The target is an EthD domain-containing protein from leotiomyceta.

Target sequence: MVYKVMVLAGRKDGITHDYFKSRYEQHMHLMAKLAGDAAPLKHTRWYPKHEGPDDKPVFLAGSPDSMFHDVIAEITCESEEAFGAFVQSLNTDEAKAAIAADEAGFWDRKRQSVVVIGNVEVWEGKEN

Starting nanobody, numbered sequentially along the chain: QVQLVESGGGSVQAGGSLRLSCAASGSTSSLLVMGWFRQAPGKEREGVAALVTALGRAYYADSVKGRFTVSLDNAKNTVYLQMNSLKPEDTALYYCAASRRGSLFYLSEDLYDYWGQGTQVTVSA

Modelled complex:
């Protein structure tokens, strides 16, 4: 059974959503390099659309107070053990230092949430 | 608030073993991760081991992997660090730490909110 994890993350004060998105994409290359063979099978990133002078998400419903993230990501690994190995690869002395240095410019770790995805259910349209 | 109290430090010959304990008290039910850090004289504090409570998964610094084991006794709210095959390089002040928020970077100290005062481990050649 594949193992899936959802990541919600947000920008530091004083930068734009577009800058965060650009840096997050560059950061993914660093993460892949540092993880090597422990890299996830798949890393999907959704960037909520932002616009206007306040650089806010475009809500169709809901409240800005409950959704303030710049990226929603899904990490897919072969197993829980594979996810553990991926996380271990981020926690070596070299990886910790490189990741922290890169994140210092754009990522607010205090806005991050990481949760295990239990089930994925899909309603497909007519033509699968 | 959370209080962390370490114990079990001491002096040992190289190749020996020690077991550190960290008793947590206060509002402990929402802690996501508990970890061990160490600081040798003249060096920066470094992560040693961490235990993620929801997963029951431990993560270790490369320098201690295979020699150290972290575990948790939920009934006593106590995390342990079993240190085997000790080397002089393991000599340091060992700190227990805990976080409600955590991150995937469990051996980075920047997201740990609660810290003990430390317990000294000295390993003689």
């Amino acid at each position: 059974m594949v193992y899936k994890v959802m990541v919600l993350a947000g920008r530091k004060d004083g930068i734009t959503h577009d800058y965060f998105k650009s840096r997050y994409e560059q950061h993914m290359h660093l993460m892949a390099k540092l993880a090597g063979d422990a890299a996830p099978l798949k890393h999907t990133r959704w960037y909520p659309k932002h616009e206007g002078p306040d650089d806010k998400p475009v809500f169709l419903a809901g409240s800005p107070d409950s959704m303030f993230h710049d990226v929603i990501a899904e990490i897919t690994c072969e197993s829980e053990e594979a996810f553990g190995a991926f996380v271990q690869s981020l926690n070596t002395d070299e990886a910790k230092a490189a990741i922290a240095a890169d994140e210092a410019g754009f990522w607010d770790r205090k806005r991050q949430s990481v949760v295990v995805i239990g089930n994925v259910e899909v309603w497909e349209g007519k033509e699968n | 608030q959370v209080q962390l109290v370490e114990s079990g430090g001491g002096s040992v010959q190289a190749g020996g073993s020690l077991r550190l304990s960290c008793a947590a008290s206060g509002s402990t039910s929402s802690l996501l991760v508990m970890g061990w850090f160490r600081q040798a004289p003249g060096k920066e504090r470094e992560g040693v081991a961490a235990l993620v409570t929801a997963l029951g998964r431990a993560y270790y610094a490369d320098s201690v992997k295979g020699r150290f084991t972290v575990s948790l006794d939920n009934a006593k709210n106590t995390v342990y660090l079993q240190m085997n095959s000790l080397k002089p390089e393991d000599t340091a002040l060992y700190y227990c730490a805990a976080s409600r928020r955590g991150s995937l970077f469990y051996l980075s100290e920047d997201l740990y909110d609660y810290w003990g005062q430390g317990t000294q481990v000295t390993v003689s050649a």

None of these binders has been made or tested, so every structure and binding effect here is a computed prediction.

What happens when the first trial changes the nanobody's leucine 32 to isoleucine, threonine 53 to valine and phenylalanine 105 to leucine?

Prediction: Binding is predicted to improve, and this becomes the parent sequence. In CDR3, Leu105 keeps the phenylalanine's nonpolar contacts with target Leu90 and Ile99 but leaves Arg109. The binder's Gly102 gains a backbone hydrogen bond to target Gln112, while its Asp110 loses a salt bridge to Arg109 and its Leu107 stops resting against Lys96. Positions 32 and 53 make no lasting contact, though their contribution cannot be separated out.

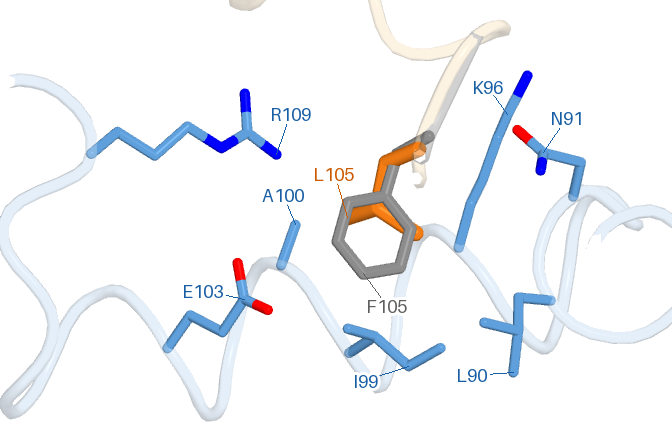
Phenylalanine 105 to leucine near target Leu90, Ile99 and Arg109, with the old side chain gray, the new one orange and target residues blue. These views use one predicted model apiece and draw its polar contacts as dashes; the text goes by what most predictions agree on, which may be fewer bonds.

How does the binder respond to leucine 55 to asparagine with glycine 102 to asparagine?

Prediction: The pair is predicted to impair binding. Leu55 in CDR2 only grazes target Tyr3 and Glu80, and asparagine grazes just Glu80. Asn102 keeps the backbone bond to target Gln112, and the binder's Asp110 regains its salt bridge, so the contacts do not explain the decline.

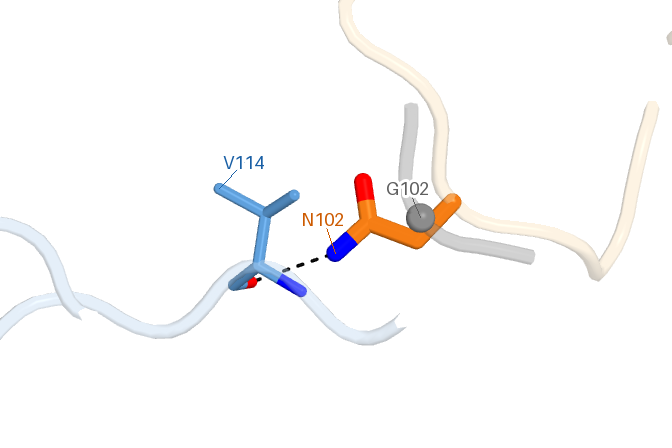
Glycine 102 to asparagine beside target Val114.

What about arginine 57 to asparagine and tyrosine 59 to serine, both in CDR2?

Prediction: This trial is predicted to impair binding severely. Arg57 lies against target Gly84, whereas asparagine merely brushes Tyr3, Glu80 and Phe83. Tyr59 covers target Gly84, Val87 and Gln88, and serine meets Asn91 instead. Shortening both side chains probably leaves this helix poorly covered.

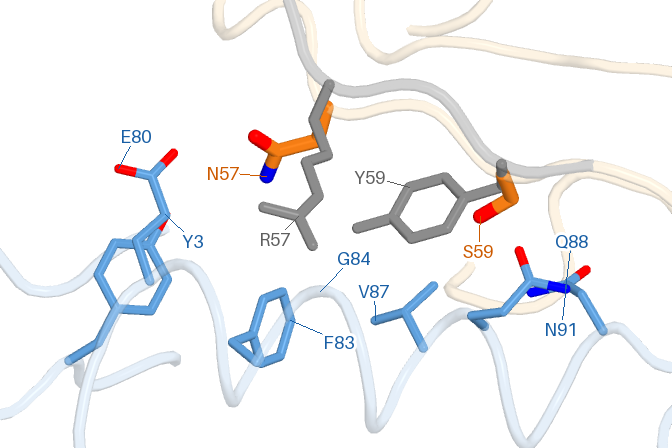
Arginine 57 to asparagine and tyrosine 59 to serine near target Phe83, Gly84 and Gln88.

What follows from leucine 55 to isoleucine, arginine 57 to proline and aspartate 110 to glycine?

Prediction: The replacements are predicted to impair binding greatly. Pro57 gives up target Gly84 and finds no stable partner, and the binder's Leu104 comes away from target Phe83. Positions 55 and 110 remain marginal contacts. Proline lacks arginine's reach and restricts the backbone, which may unsettle CDR2.

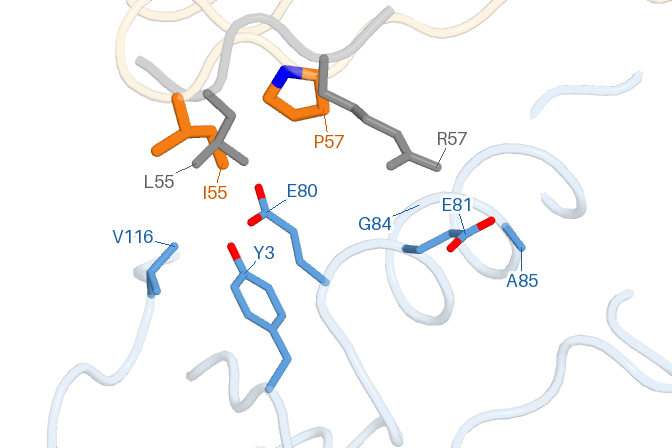
Arginine 57 to proline and leucine 55 to isoleucine near target Tyr3, Glu80 and Gly84.

How does CDR3 take leucine 104 to asparagine, aspartate 110 to arginine and leucine 111 to isoleucine?

Prediction: They are predicted to impair binding sharply, and no reliable complex emerges. In the parent sequence, Leu104 nestles against target Phe83 and Val114, a greasy surface ill suited to a polar amide. Positions 110 and 111 skim target Arg109, which could repel an incoming arginine.

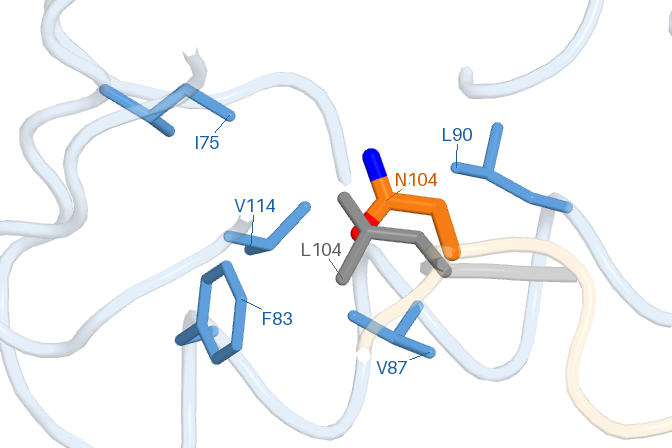
Leucine 104 to asparagine, overlaid on the parent's pose, near target Phe83 and Val114.

What if the replacements are arginine 101 to phenylalanine, leucine 104 to isoleucine and aspartate 110 to asparagine?

Prediction: This combination is predicted to impair binding. Ile104 retains the backbone hydrogen bond to target Asn91 but shifts from Phe83 and Val114 to Val87 and Leu90. Positions 101 and 110 still only brush target Lys110 and Arg109, respectively. Isoleucine branches closer to the backbone than leucine, so shape may matter here as well as hydrophobicity.

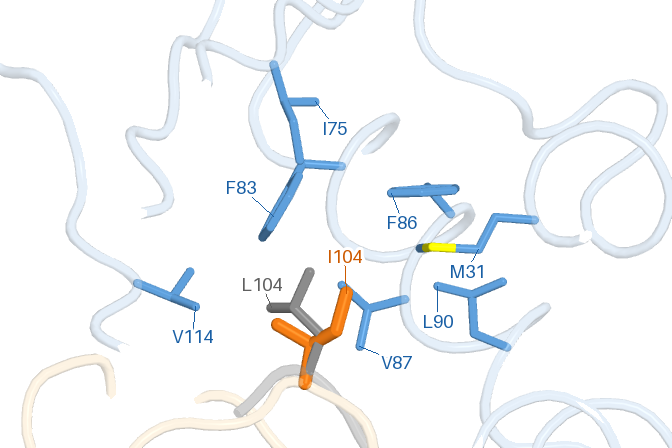
Leucine 104 to isoleucine among target Phe83, Val87, Leu90 and Val114.

Where do serine 103 to alanine, leucine 105 to asparagine and aspartate 110 to proline lead?

Prediction: Together they are predicted to impair binding substantially. Asn105 keeps target Ile99 but loses Leu90, plausibly because an amide matches these hydrocarbon side chains poorly. The binder's Leu107 loses its backbone bond to target Lys96, and its Asp62 nears the like-charged target Asp93. Contacts at 103 and 110 stay faint.

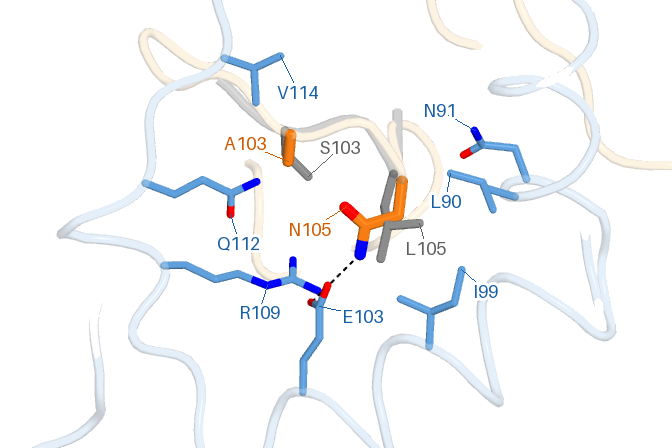
Leucine 105 to asparagine and serine 103 to alanine near target Leu90, Ile99 and Gln112.

What comes of leucine 104 to asparagine, leucine 107 to glutamine and aspartate 110 to glutamine?

Prediction: The trial is predicted to impair binding heavily, leaving the binder's placement uncertain. The parent's Leu107 leans on target Asn91 and makes backbone hydrogen bonds to Asn91 and Lys96. Glutamine could in principle keep those bonds, so losing the nonpolar side chain at 104 is a plausible cause, though it is not isolated.

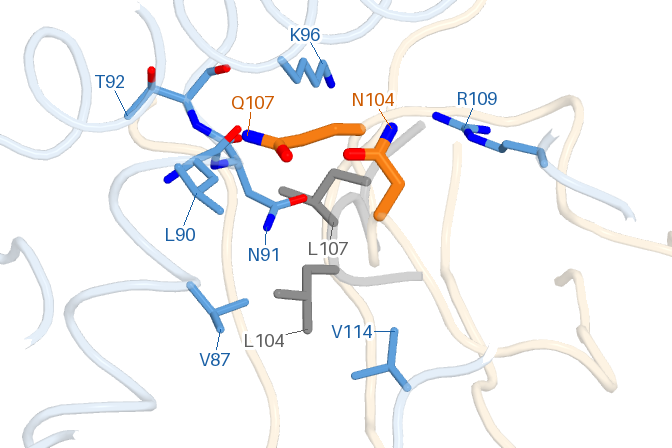
Leucine 104 to asparagine and leucine 107 to glutamine, overlaid on the parent's pose, near target Asn91, Lys96 and Val114.

How does arginine 101 to glutamate fare alongside leucine 105 to phenylalanine?

Prediction: The two are predicted to impair binding markedly. Phe105 adds target Met31, Glu103 and Arg109 to leucine's partners, Glu101 skims target Arg109 and Lys110, and the binder's Asp113 forms a salt bridge with that lysine. These gains do not account for the result, although the first trial also favors the design with leucine at 105.

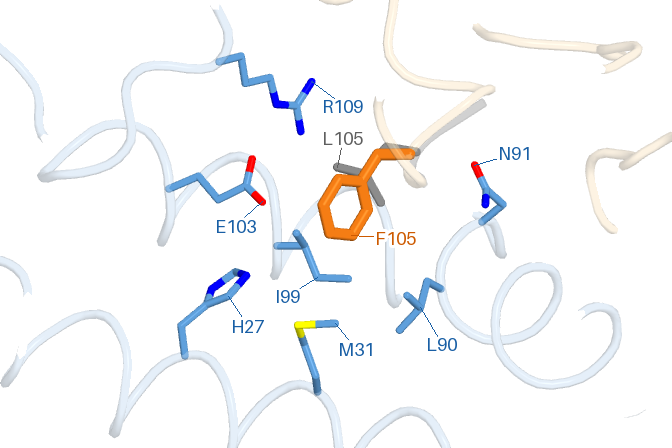
Leucine 105 to phenylalanine among target Met31, Leu90, Ile99 and Arg109.

What is the effect of leucine 55 to phenylalanine with serine 103 to histidine?

Prediction: They are predicted to impair binding. Phe55 settles against target Val116. Where Ser103 grazes target Gln112 and Val114, histidine presses on Gln112 and Arg109 and hydrogen bonds to Glu103 and Arg109. The added contacts may not repay the cost of shielding charged groups from water.

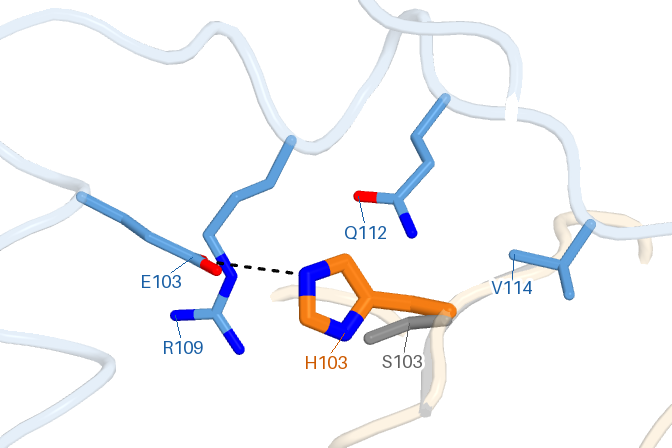
Serine 103 to histidine near target Glu103, Arg109 and Gln112.

What do leucine 104 to isoleucine and leucine 107 to proline do together?

Prediction: They are predicted to impair binding drastically, with no dependable binding arrangement. Proline has no backbone NH and constrains the loop, which could disrupt the parent's bonds from 107 to target Asn91 and Lys96. Ile104 still allows a defined complex in an earlier trial, so proline is the likelier disruptor.

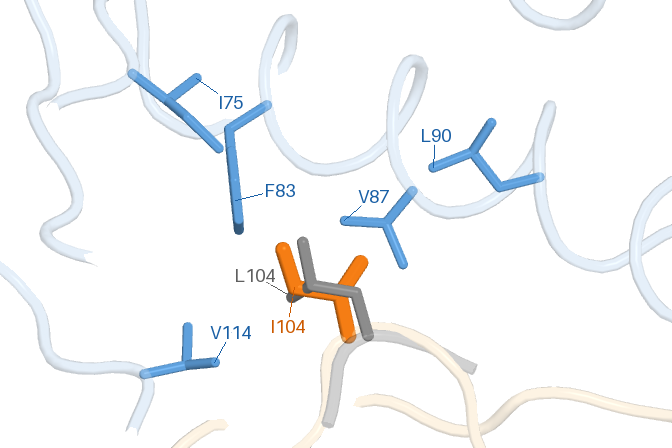
Leucine 104 to isoleucine near target Phe83, Val87 and Val114.

How about tyrosine 59 to glutamine with serine 108 to arginine?

Prediction: This is predicted to impair binding severely, and the complex cannot be placed with confidence. A flexible amide may sit less well than the ring along target Gly84, Val87 and Gln88. Ser108 lies at the fringe of target Arg109, so arginine there risks charge repulsion.

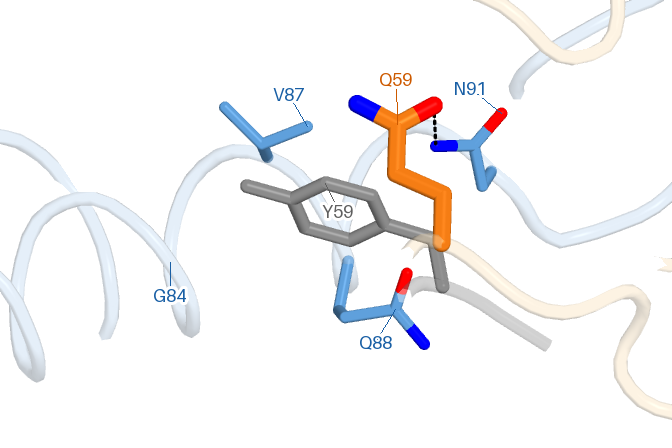
Tyrosine 59 to glutamine near target Gly84, Val87 and Gln88.

What results from tyrosine 59 to lysine and aspartate 110 to glycine?

Prediction: The pair is predicted to impair binding greatly, without a trustworthy model of the complex. Lysine brings a charge to the uncharged target patch that tyrosine covers, while glycine removes an acid near target Arg109. Either could contribute.

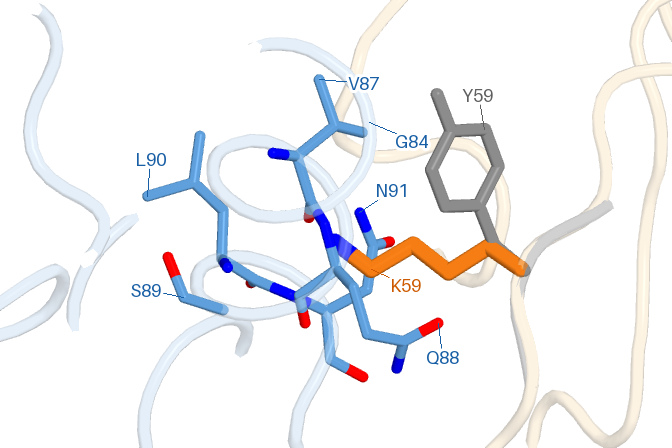
Tyrosine 59 to lysine, overlaid on the parent's pose, near target Val87, Gln88 and Asn91.

What happens with arginine 57 to phenylalanine and serine 103 to glycine?

Prediction: This trial is predicted to impair binding strongly. Phe57 trades target Gly84 for Glu80 and Phe83, while the binder's Leu104 loses Phe83. Gly103 keeps only a light touch on target Gln112. A neutral ring may suit the acidic Glu80 less well than arginine does, and glycine may loosen CDR3.

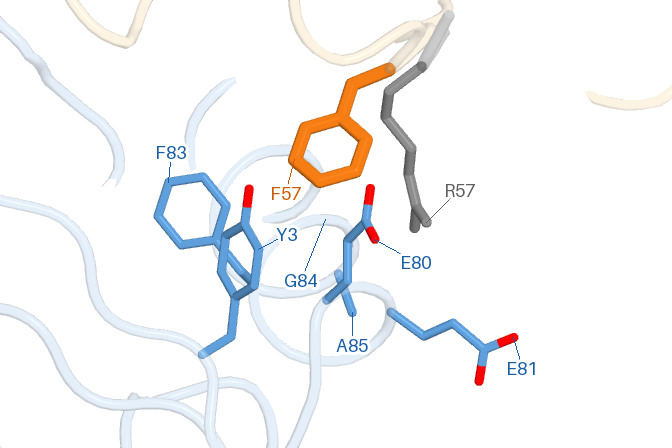
Arginine 57 to phenylalanine near target Glu80, Phe83 and Gly84.

How does the design fare with tyrosine 59 to threonine and arginine 100 to serine?

Prediction: These replacements are predicted to improve binding, and both enter the parent sequence. Thr59 leaves target Gly84 and Val87, keeps Gln88 and adds Asn91, while the binder's Arg57 gains target Phe83. Position 100 has no persistent contact either way. A compact polar residue may suit those target amides, though the serine tried at 59, paired with the loss of Arg57, fares badly.

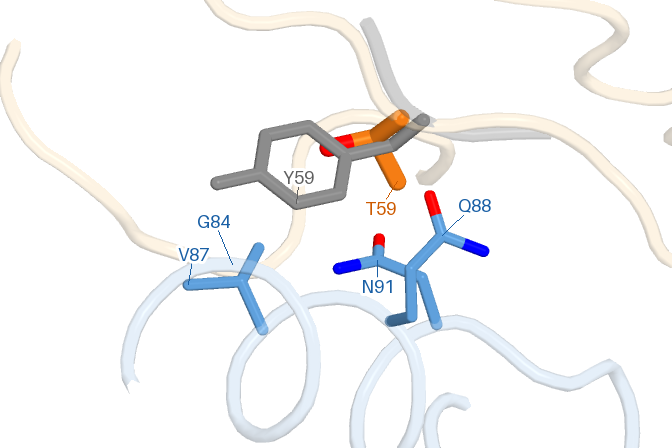
Tyrosine 59 to threonine near target Gln88 and Asn91.

What about alanine 58 to serine, leucine 104 to glutamate and leucine 107 to isoleucine?

Prediction: The set is predicted to impair binding sharply, and no convincing complex forms. Ala58 only skims target Gln88, and isoleucine at 107 preserves hydrophobicity beside Asn91. Glu104 is the chief suspect, since it would put a charge against nonpolar target Phe83 and Val114.

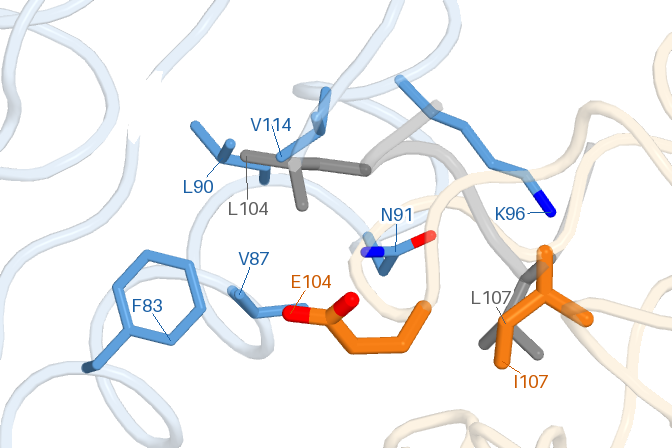
Leucine 104 to glutamate and leucine 107 to isoleucine, overlaid on the parent's pose, near target Phe83, Asn91 and Val114.

What follows from serine 100 to glutamate and arginine 101 to glycine?

Prediction: The trial is predicted to improve binding, and both replacements are kept. Arg101's faint contact with target Lys110 disappears, and neither new residue holds the target. The binder's Ser103 now rests on target Arg109 and its Leu105 reaches target Ala100, although Leu104 leaves Phe83. The benefit may be indirect, with glycine letting the loop resettle. Removing the positive charge seems insufficient, as designs with phenylalanine or glutamate at 101 fare worse.

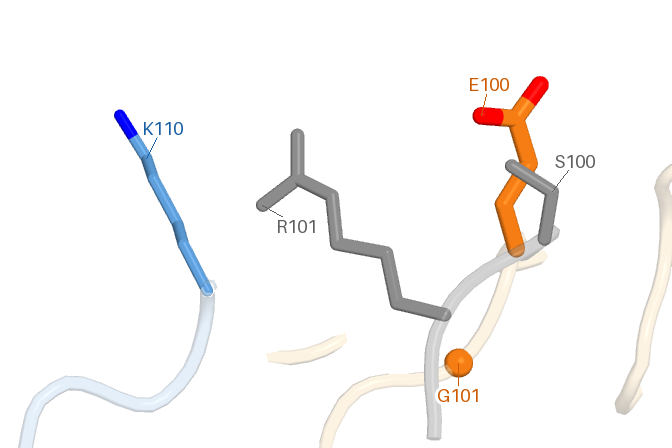
Arginine 101 to glycine and serine 100 to glutamate near target Lys110.

The best design carries Ile32, Val53, Thr59, Glu100, Gly101 and Leu105, and is predicted to bind far better than the starting nanobody.

Final sequence: QVQLVESGGGSVQAGGSLRLSCAASGSTSSLIVMGWFRQAPGKEREGVAALVVALGRATYADSVKGRFTVSLDNAKNTVYLQMNSLKPEDTALYYCAASEGGSLLYLSEDLYDYWGQGTQVTVSA

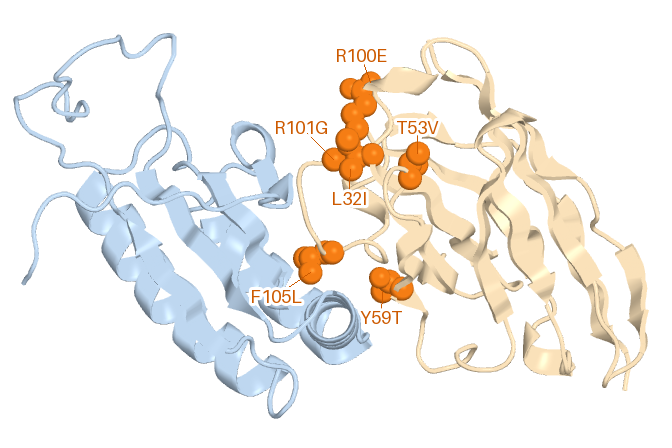
The final complex, with the target pale blue, the binder pale orange and side chains that differ from the start as orange spheres.

What does this target want from a binder?

The predictions favor a hydrophobic CDR3 stretch, with Leu104 against target Val114, Leu105 among Leu90, Lys96, Ile99 and Ala100, Tyr106 against Val87, and Leu107 against Asn91. Backbone hydrogen bonds anchor it, from binder positions 104, 106 and 107 to target Asn91, from 107 to Lys96 and from Gly102 to Gln112. Small residues at binder positions 101 to 103 appear to suit the loop.

Around CDR2, the favored side chains are Arg57, which in the final model pairs with target Glu80 and lies against Phe83, and a compact Thr59 beside Gln88 and Asn91. The binder's Tyr60 adds a backbone bond to Gln88. Its Asp110 pairs with target Arg109, though that salt bridge also appears in poorer designs.

The predictions disfavor replacing the binder's Arg57 or Leu104, polar residues at 105, long polar ones at 59, proline at 107 and arginine facing target Arg109. Every trial combines replacements, so these preferences are inferences, and extra contacts alone do not ensure better predicted binding.